Designing a nanobody against a Novosphingobium monooxygenase

The target is an antibiotic biosynthesis monooxygenase from Novosphingobium: MTFAKQYVLTAAEDKVTDLKLALLALAIRVRSIPGASGVEVLQDRDDPANFLFIEHWDSAEAHQSGGKLLGKEAFAPIMGAIGAPPKAYSLDSLMD

The starting binder is a nanobody (VHH): EVQLVESGGGLVQAGGSLRLSCVASGIGNIGPVMAWYRQPPGNERDWVATIFSEKAYYADSVKGRFTVSRDNAKNTLYLQMNSLEPEDTATYYCWDLILDIWGQGTLVTVSS

This is the structural model for those sequences.
Amino acid sequence: MTFAKQYVLTAAEDKVTDLKLALLALAIRVRSIPGASGVEVLQDRDDPANFLFIEHWDSAEAHQSGGKLLGKEAFAPIMGAIGAPPKAYSLDSLMD
Amino acid sequence: EVQLVESGGGLVQAGGSLRLSCVASGIGNIGPVMAWYRQPPGNERDWVATIFSEKAYYADSVKGRFTVSRDNAKNTLYLQMNSLEPEDTATYYCWDLILDIWGQGTLVTVSS
């Protein structure tokens, strides 16, 4: 069963472009991690401050190992651009 | 491998205070987004508080009574609980949102 990690993120005031760019940069880094099988970066059409960041992994273990490799600096631009705590979901991917 | 260990729980009378600690061990530090949850006896886990960077967010039921904080030098997350009520009785868990790692929990019992 493949694993997905979904984040729901809201940009801080005047930080929509900053968050978008930070998420796109993070996606490039995640796609290079062993065991990562894809990344989706989505922006809400009705509220452009809202984003989904969805990571696809070969397994939950691959996700945990990959998270350790990223380190704090990978998340710093995102933390600087969000205006609310992110929501996170650990999901099974049902359509492999 | 990263482990989270909570401590500081115990028996306290209503109106009292406790401070819970959550220490990260292993190869990592406490992550950028950490949360406290609690599980009252016979119930589901309920969200208590989240801290990201220096910003803290609280469930309505604990606002003004609970304070979440972090000490990065000690690799520790704290939950200061004041004006405790019997409804606060629960096992309290810390959670690393990014790594999806939970602690084992610490029991808080508030007697009337």
């Amino acid at each position: 069963m493949t694993f997905a990690k979904q984040y729901v993120l809201t940009a801080a005031e005047d930080k929509v472009t900053d968050l978008k760019l930070a998420l796109l940069a993070l996606a490039i880094r995640v796609r290079s991690i062993p065991g990562a099988s894809g990344v989706e970066v989505l922006q809400d059409r009705d509220d452009p401050a809202n984003f989904l960041f969805i990571e696809h992994w070969d397994s939950a273990e691959a996700h945990q190992s990959g998270g350790k490799l990223l380190g704090k600096e990978a998340f710093a631009p995102i933390m600087g651009a969000i205006g609310a705590p992110p929501k996170a979901y650990s999901l099974d991917s049902l359509m492999d | 491998e990263v482990q989270l260990v909570e401590s500081g729980g115990g028996l306290v009378q209503a109106g009292g205070s406790l401070r819970l600690s959550c220490v990260a061990s292993g190869i990592g530090n406490i992550g950028p987004v950490m949360a406290w949850y609690r599980q009252p006896p016979g119930n589901e886990r309920d969200w208590v508080a989240t801290i990201f960077s220096e910003k803290a967010y609280y469930a309505d039921s604990v606002k003004g009574r609970f304070t979440v904080s972090r000490d990065n030098a000690k690799n520790t997350l704290y939950l200061q609980m004041n004006s405790l009520e019997p409804e606060d009785t629960a096992t309290y868990y810390c959670w690393d949102l990014i790594l999806d790692i939970w602690g084992q929990g610490t029991l808080v019992t508030v007697s009337s």

The site spans a helical stretch of the target from H63 to M79, a loop from I82 to P86, and the strand residues K5, Y7, A88 and S90. Residues are numbered sequentially along each chain, without an antibody numbering scheme. All structures and binding outcomes here are computed predictions, not experimental measurements. Each candidate is built from, and compared with, the best design so far, called the baseline.

In silico, P32E+Y57F+L97I should raise affinity greatly. In CDR1, E32 reaches the target's K72 and F75, where proline had no steady contact. In CDR2, F57 gives up tyrosine's hydrogen bond to the target's G83 backbone but lies along the loop from I82 to P85. In CDR3, I97 keeps the backbone hydrogen bond to the target's K5, though it loses contact with Y7 and A88. The gain belongs to the three together, and this candidate becomes the baseline.

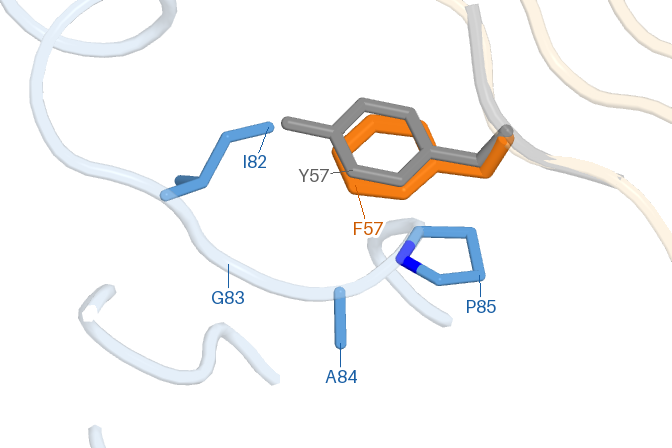
Y57F beside target I82 to P85, with the old binder laid onto the new pose, the old side chain gray, the new one orange and target residues blue. In every panel, a dashed line is a polar contact in that particular model; only those that persist from model to model count as bonds in the text.

Introducing S53E is expected to raise binding. The CDR2 serine rested against the target's M79, whereas glutamate forms a salt bridge with its K72. The binder's neighboring F52 also trades I78 and I82 for K72 and A76. Charge pairing plausibly contributes to the gain, and E53 is carried forward.

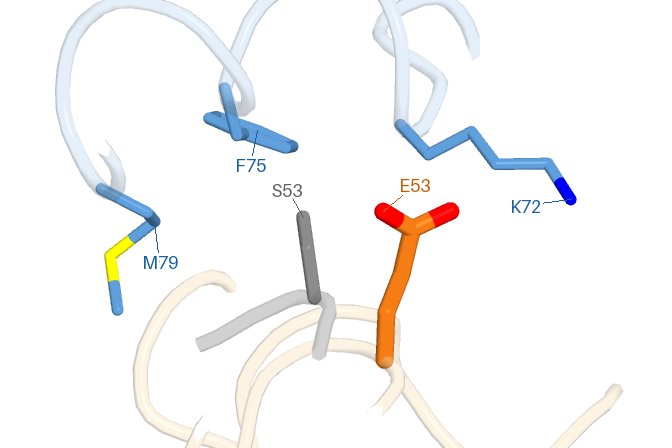
S53E near target K72, F75 and M79.

For this binder, V33M+I97Y+L99N is predicted to hinder binding severely. M33 and Y97 both reach the target's P86, but N99 only grazes Q64, where leucine lay against Q64, G67 and K68. The E53 salt bridge also disappears. Losing the nonpolar cover over this helix may outweigh the new contacts, although no single replacement can be blamed. The baseline stands.

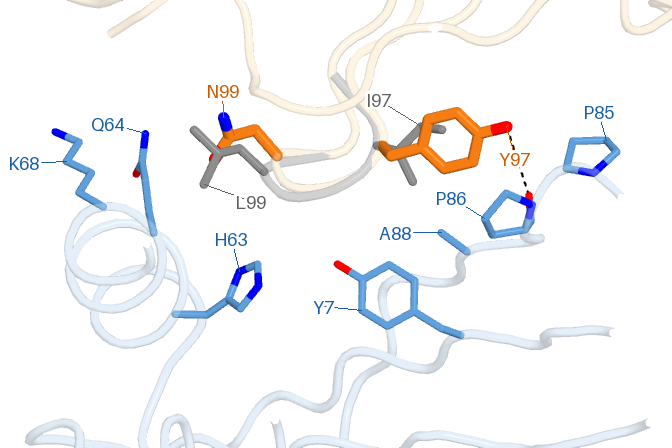
I97Y+L99N with target Y7, Q64, K68, P86 and A88.

The likely effect of I98Q is that binding gets much weaker. Isoleucine sits against the target's aromatic Y7 and F75. Glutamine keeps F75 and hydrogen-bonds to the G67 backbone, but loses Y7 and the backbone bond to H63, while the binder's L99 loosens its hold on Q64 and G67. In this setting, the polar side chain seems to unsettle its neighbor too. I98 stays.

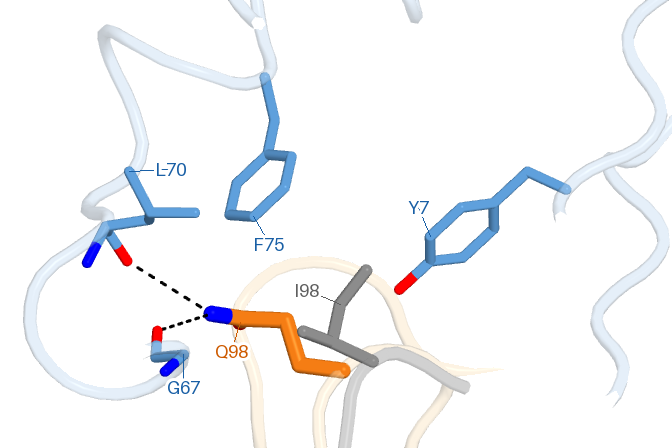
I98Q among target Y7, G67, L70 and F75.

Checked in silico, V33I+F57M+L99F looks like an upgrade. The longer I33 adds the target's F75 to valine's contact with M79. M57 still follows the loop from G83 to P85, and F99 covers the same helical patch as leucine. The E53 salt bridge and several backbone hydrogen bonds are lost, so better nonpolar fit is a plausible explanation. All three replacements enter the baseline.

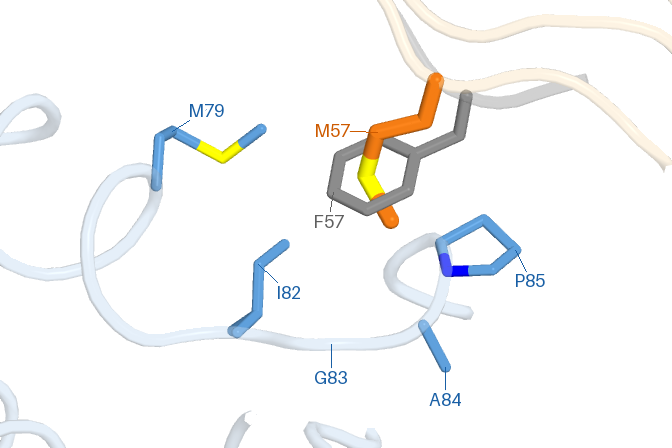
F57M beside target M79 and I82 to P85.

Applied to this binder, K55R+I98Q+D100G is predicted to be neutral. R55 brushes the target's M79 and G80, where lysine had no steady contact, and G100 gives up aspartate's hydrogen bond to S90. Q98 again trades Y7 for a bond to G67, but now without an overall penalty. The binder's F99 keeps its contacts, so the cost of glutamine may depend on its surroundings. Nothing is carried forward.

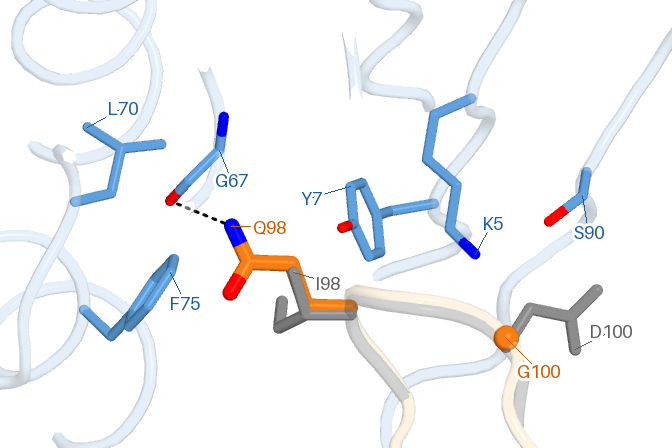
I98Q+D100G with target K5, Y7, G67, F75 and S90.

In silico, K55R+I97V+I98Q should leave affinity about the same. R55 remains marginal, V97 preserves the backbone bond to the target's K5, and Q98 bonds to G67 as before. The binder's N29 gains contacts with Q64 and K68, which might offset the loss of Y7. The baseline is unchanged.

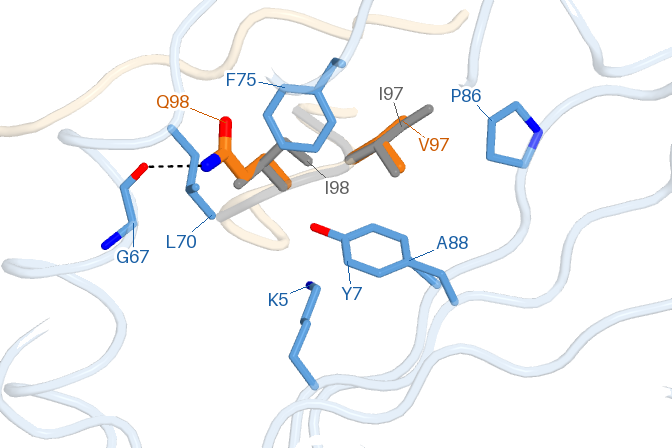
I98Q+I97V with target K5, Y7, G67, F75 and A88.

Introducing K55R+I97V+D100G is expected to leave binding intact. Arginine again only skims the target, and valine keeps the bond to K5. Glycine forfeits the hydrogen bond to the target's S90 with no net cost, suggesting that this bond is dispensable. The baseline is retained.

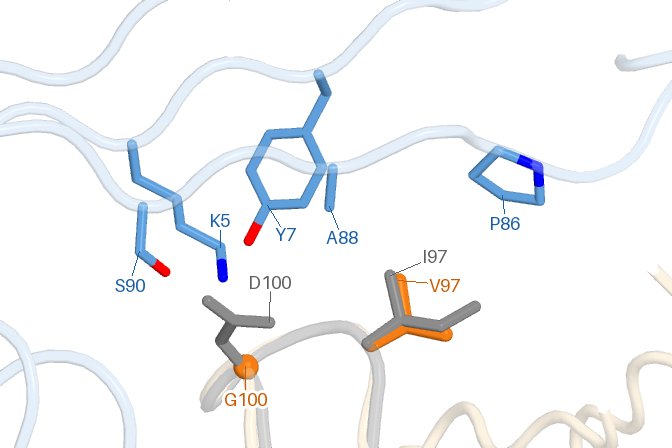
I97V+D100G near target K5, Y7, A88 and S90.

For this binder, I97Q is predicted to hinder binding severely. Isoleucine bonds to the target's K5 through its backbone, which glutamine could also do, yet the model no longer places the binder reliably. There are thus no new contacts to interpret. A polar amide may be ill suited to the largely nonpolar surroundings of the target's Y7, P86 and A88. I97 stays.

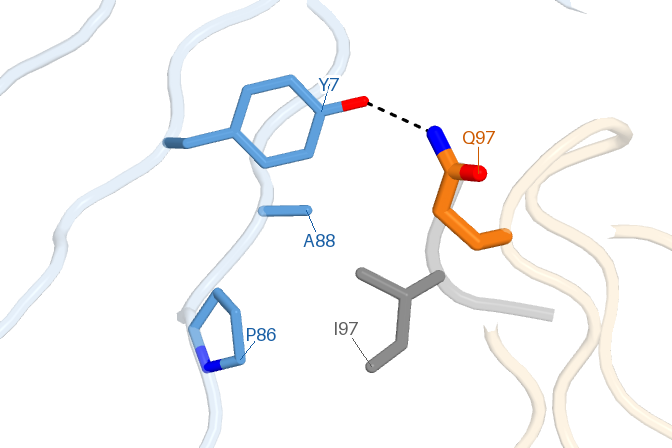
I97Q near target Y7, P86 and A88.

The likely effect of I97V alone is that binding gets neither stronger nor weaker. The backbone bond gives way to light contact with the target's K5, Y7 and A88. Valine is branched and nonpolar like isoleucine, and the contrast with glutamine suggests that this character matters more than exact length. The baseline holds.

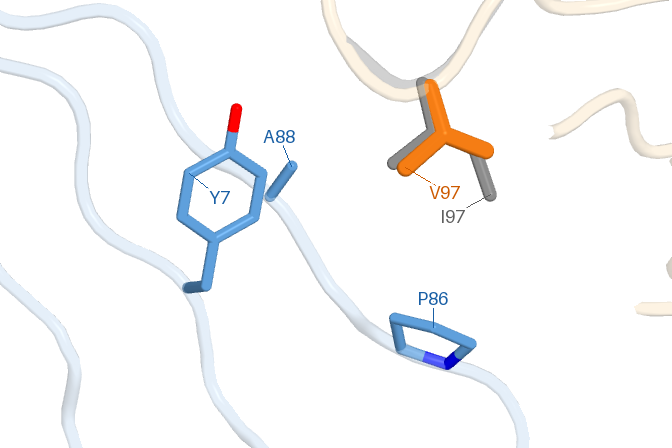
I97V near target Y7, P86 and A88.

Checked in silico, E32P+I33V+F99L looks like a downgrade. All three restore starting residues. P32 touches the target's K72 and F75 as glutamate does, but V33 no longer reaches F75. L99 regains its backbone bond to Q64 and the E53 salt bridge returns, without rescuing the candidate. Thinner coverage of F75 is one possible cause, and the baseline stays.

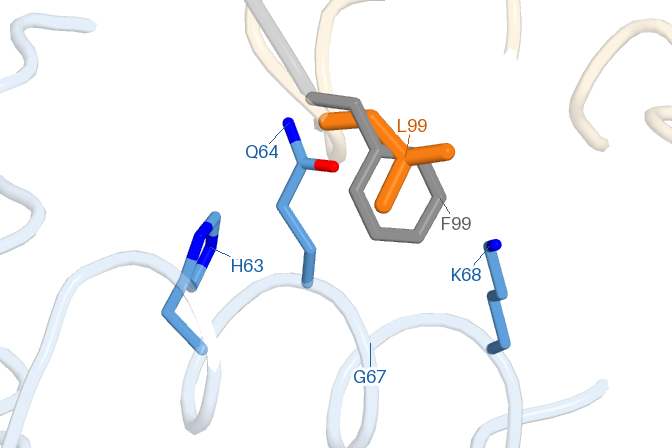
F99L against target H63, Q64, G67 and K68.

Applied to this binder, N29Y+E32V+F99L is predicted to be neutral. Y29, like asparagine, finds no steady partner. V32 keeps the target's K72 and F75 and adds G71, while L99 again bonds to Q64 and the salt bridge reappears. Neither a charge at position 32 nor a ring at 99 seems essential, which points tentatively to I33V or E32P as the cause of the previous decline. No replacement is kept.

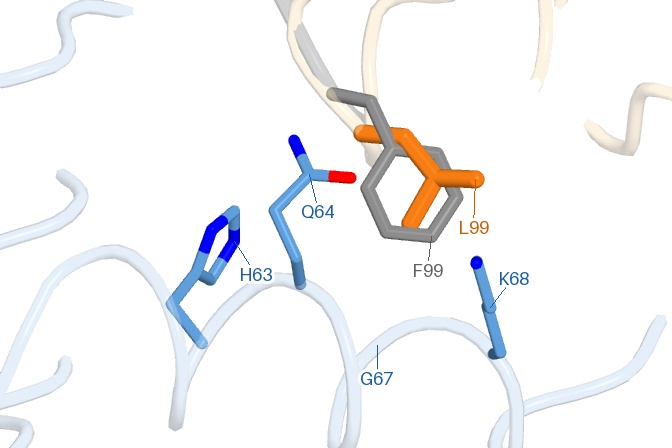
F99L with target H63, Q64, G67 and K68.

In silico, T50Q+F52I+I98W should lower affinity sharply. In the baseline, T50 grazes the target's P85 and P86, F52 lies against K72, F75, A76 and M79, and I98 meets Y7 and F75. The candidate has no dependable binding geometry. Removing the ring at 52 or crowding position 98 could each be responsible, as could the longer Q50. The baseline remains.

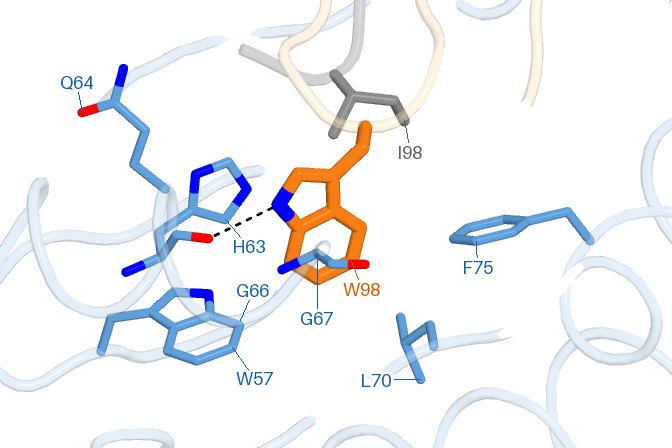
I98W near the target's W57, H63, Q64, G67, L70 and F75.

Introducing E53S+M57Y+F99I is expected to lower binding greatly. S53 moves from the target's K72 to M79, Y57 loses G83, and I99 loses K68. The binder's F52 shifts from K72 toward the target loop, and I33 leaves both F75 and M79. This suggests a weakened grip on the helical face, consistent with the earlier benefit of S53E, though the three effects cannot be separated. The candidate is set aside.

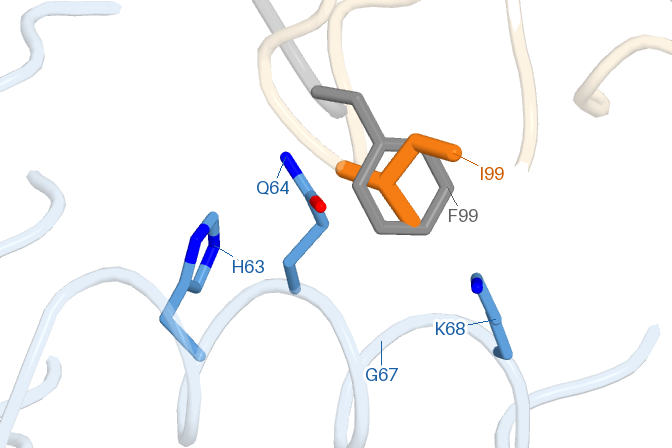
F99I against target H63, Q64, G67 and K68.

For this binder, T50Q+F52Y+D100T is predicted to hinder binding severely. No trustworthy arrangement emerges to compare with the old contacts, including D100's bond to the target's S90. Tyrosine adds a hydroxyl to a ring that meets a mostly nonpolar surface, which may be costly. However, T50Q is shared with an earlier losing candidate and is equally suspect. The baseline is kept.

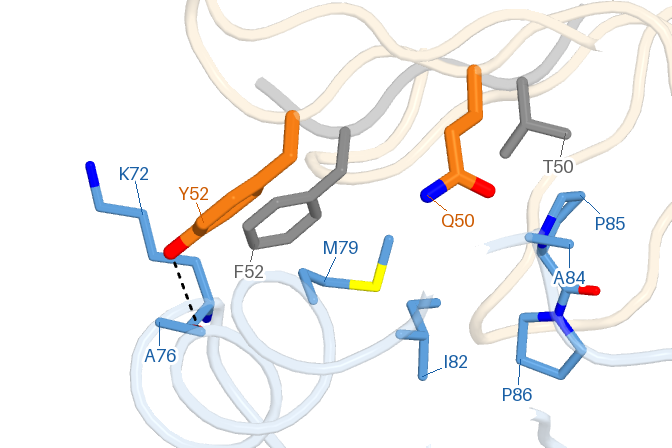
F52Y+T50Q near target K72, A76, M79 and P85.

The likely effect of F52L+E53D+D100Q is that binding gets much weaker. The binder's placement is again too uncertain to assign contacts. Leucine offers less surface to the target's F75 and M79 than phenylalanine, and aspartate has a shorter reach toward K72 than glutamate. Because position 100 tolerated glycine, the CDR2 replacements are the likelier culprits, but this remains an inference. None is adopted.

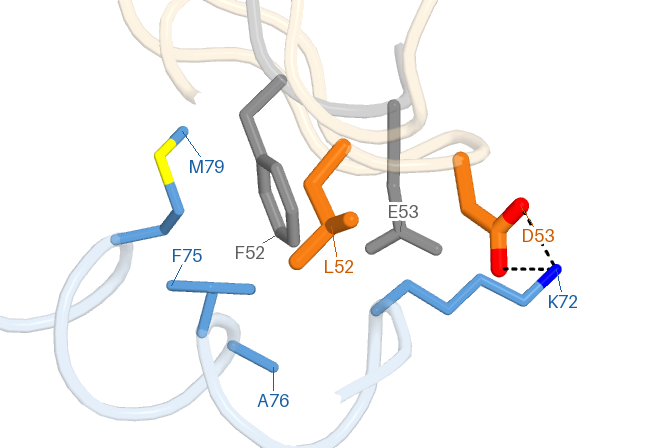
F52L+E53D with target K72, F75, A76 and M79.

The best design is therefore the fifth candidate, which differs from the start by P32E+V33I+S53E+Y57M+L97I+L99F. It has a confidently modelled interface and is predicted to bind far better than the starting nanobody.

Its sequence is: EVQLVESGGGLVQAGGSLRLSCVASGIGNIGEIMAWYRQPPGNERDWVATIFEEKAMYADSVKGRFTVSRDNAKNTLYLQMNSLEPEDTATYYCWDIIFDIWGQGTLVTVSS

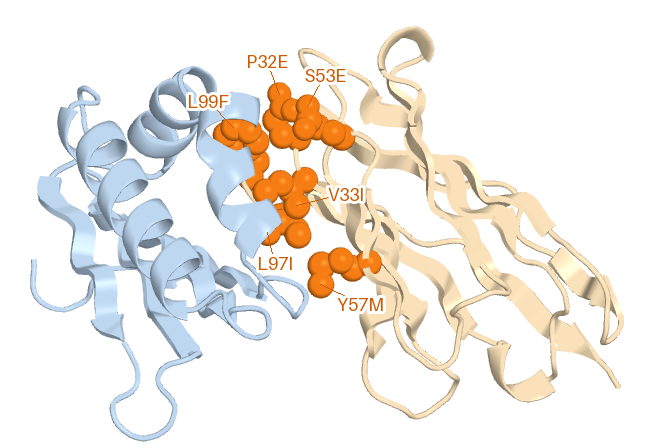
The final complex, with the target pale blue, the binder pale orange and side chains that differ from the start as orange spheres.

The predictions favor a binder that covers the target's F75 and M79 with nonpolar side chains, here I33 and F52, with I98 spanning F75 and Y7. They favor glutamate over serine at binder position 53, facing K72, even though the salt bridge is not always present. Methionine or phenylalanine at 57 suits the loop from G83 to P85, and phenylalanine or leucine at 99 suits the helix at Q64, G67 and K68. Position 97, beside the target's K5, does well with isoleucine or valine. Binder positions 29, 55 and 100 appear more permissive, and 32 accepts glutamate or valine.

The predictions argue against glutamine at 97 and make it a risk at 98, where its effect depends on the rest of the design. Every candidate that replaces F52, lengthens T50, or puts asparagine or isoleucine at 99 is predicted to bind much more weakly, although each also carries other replacements. Overall, the modelled interface rewards well-fitted nonpolar contact more consistently than extra hydrogen bonds.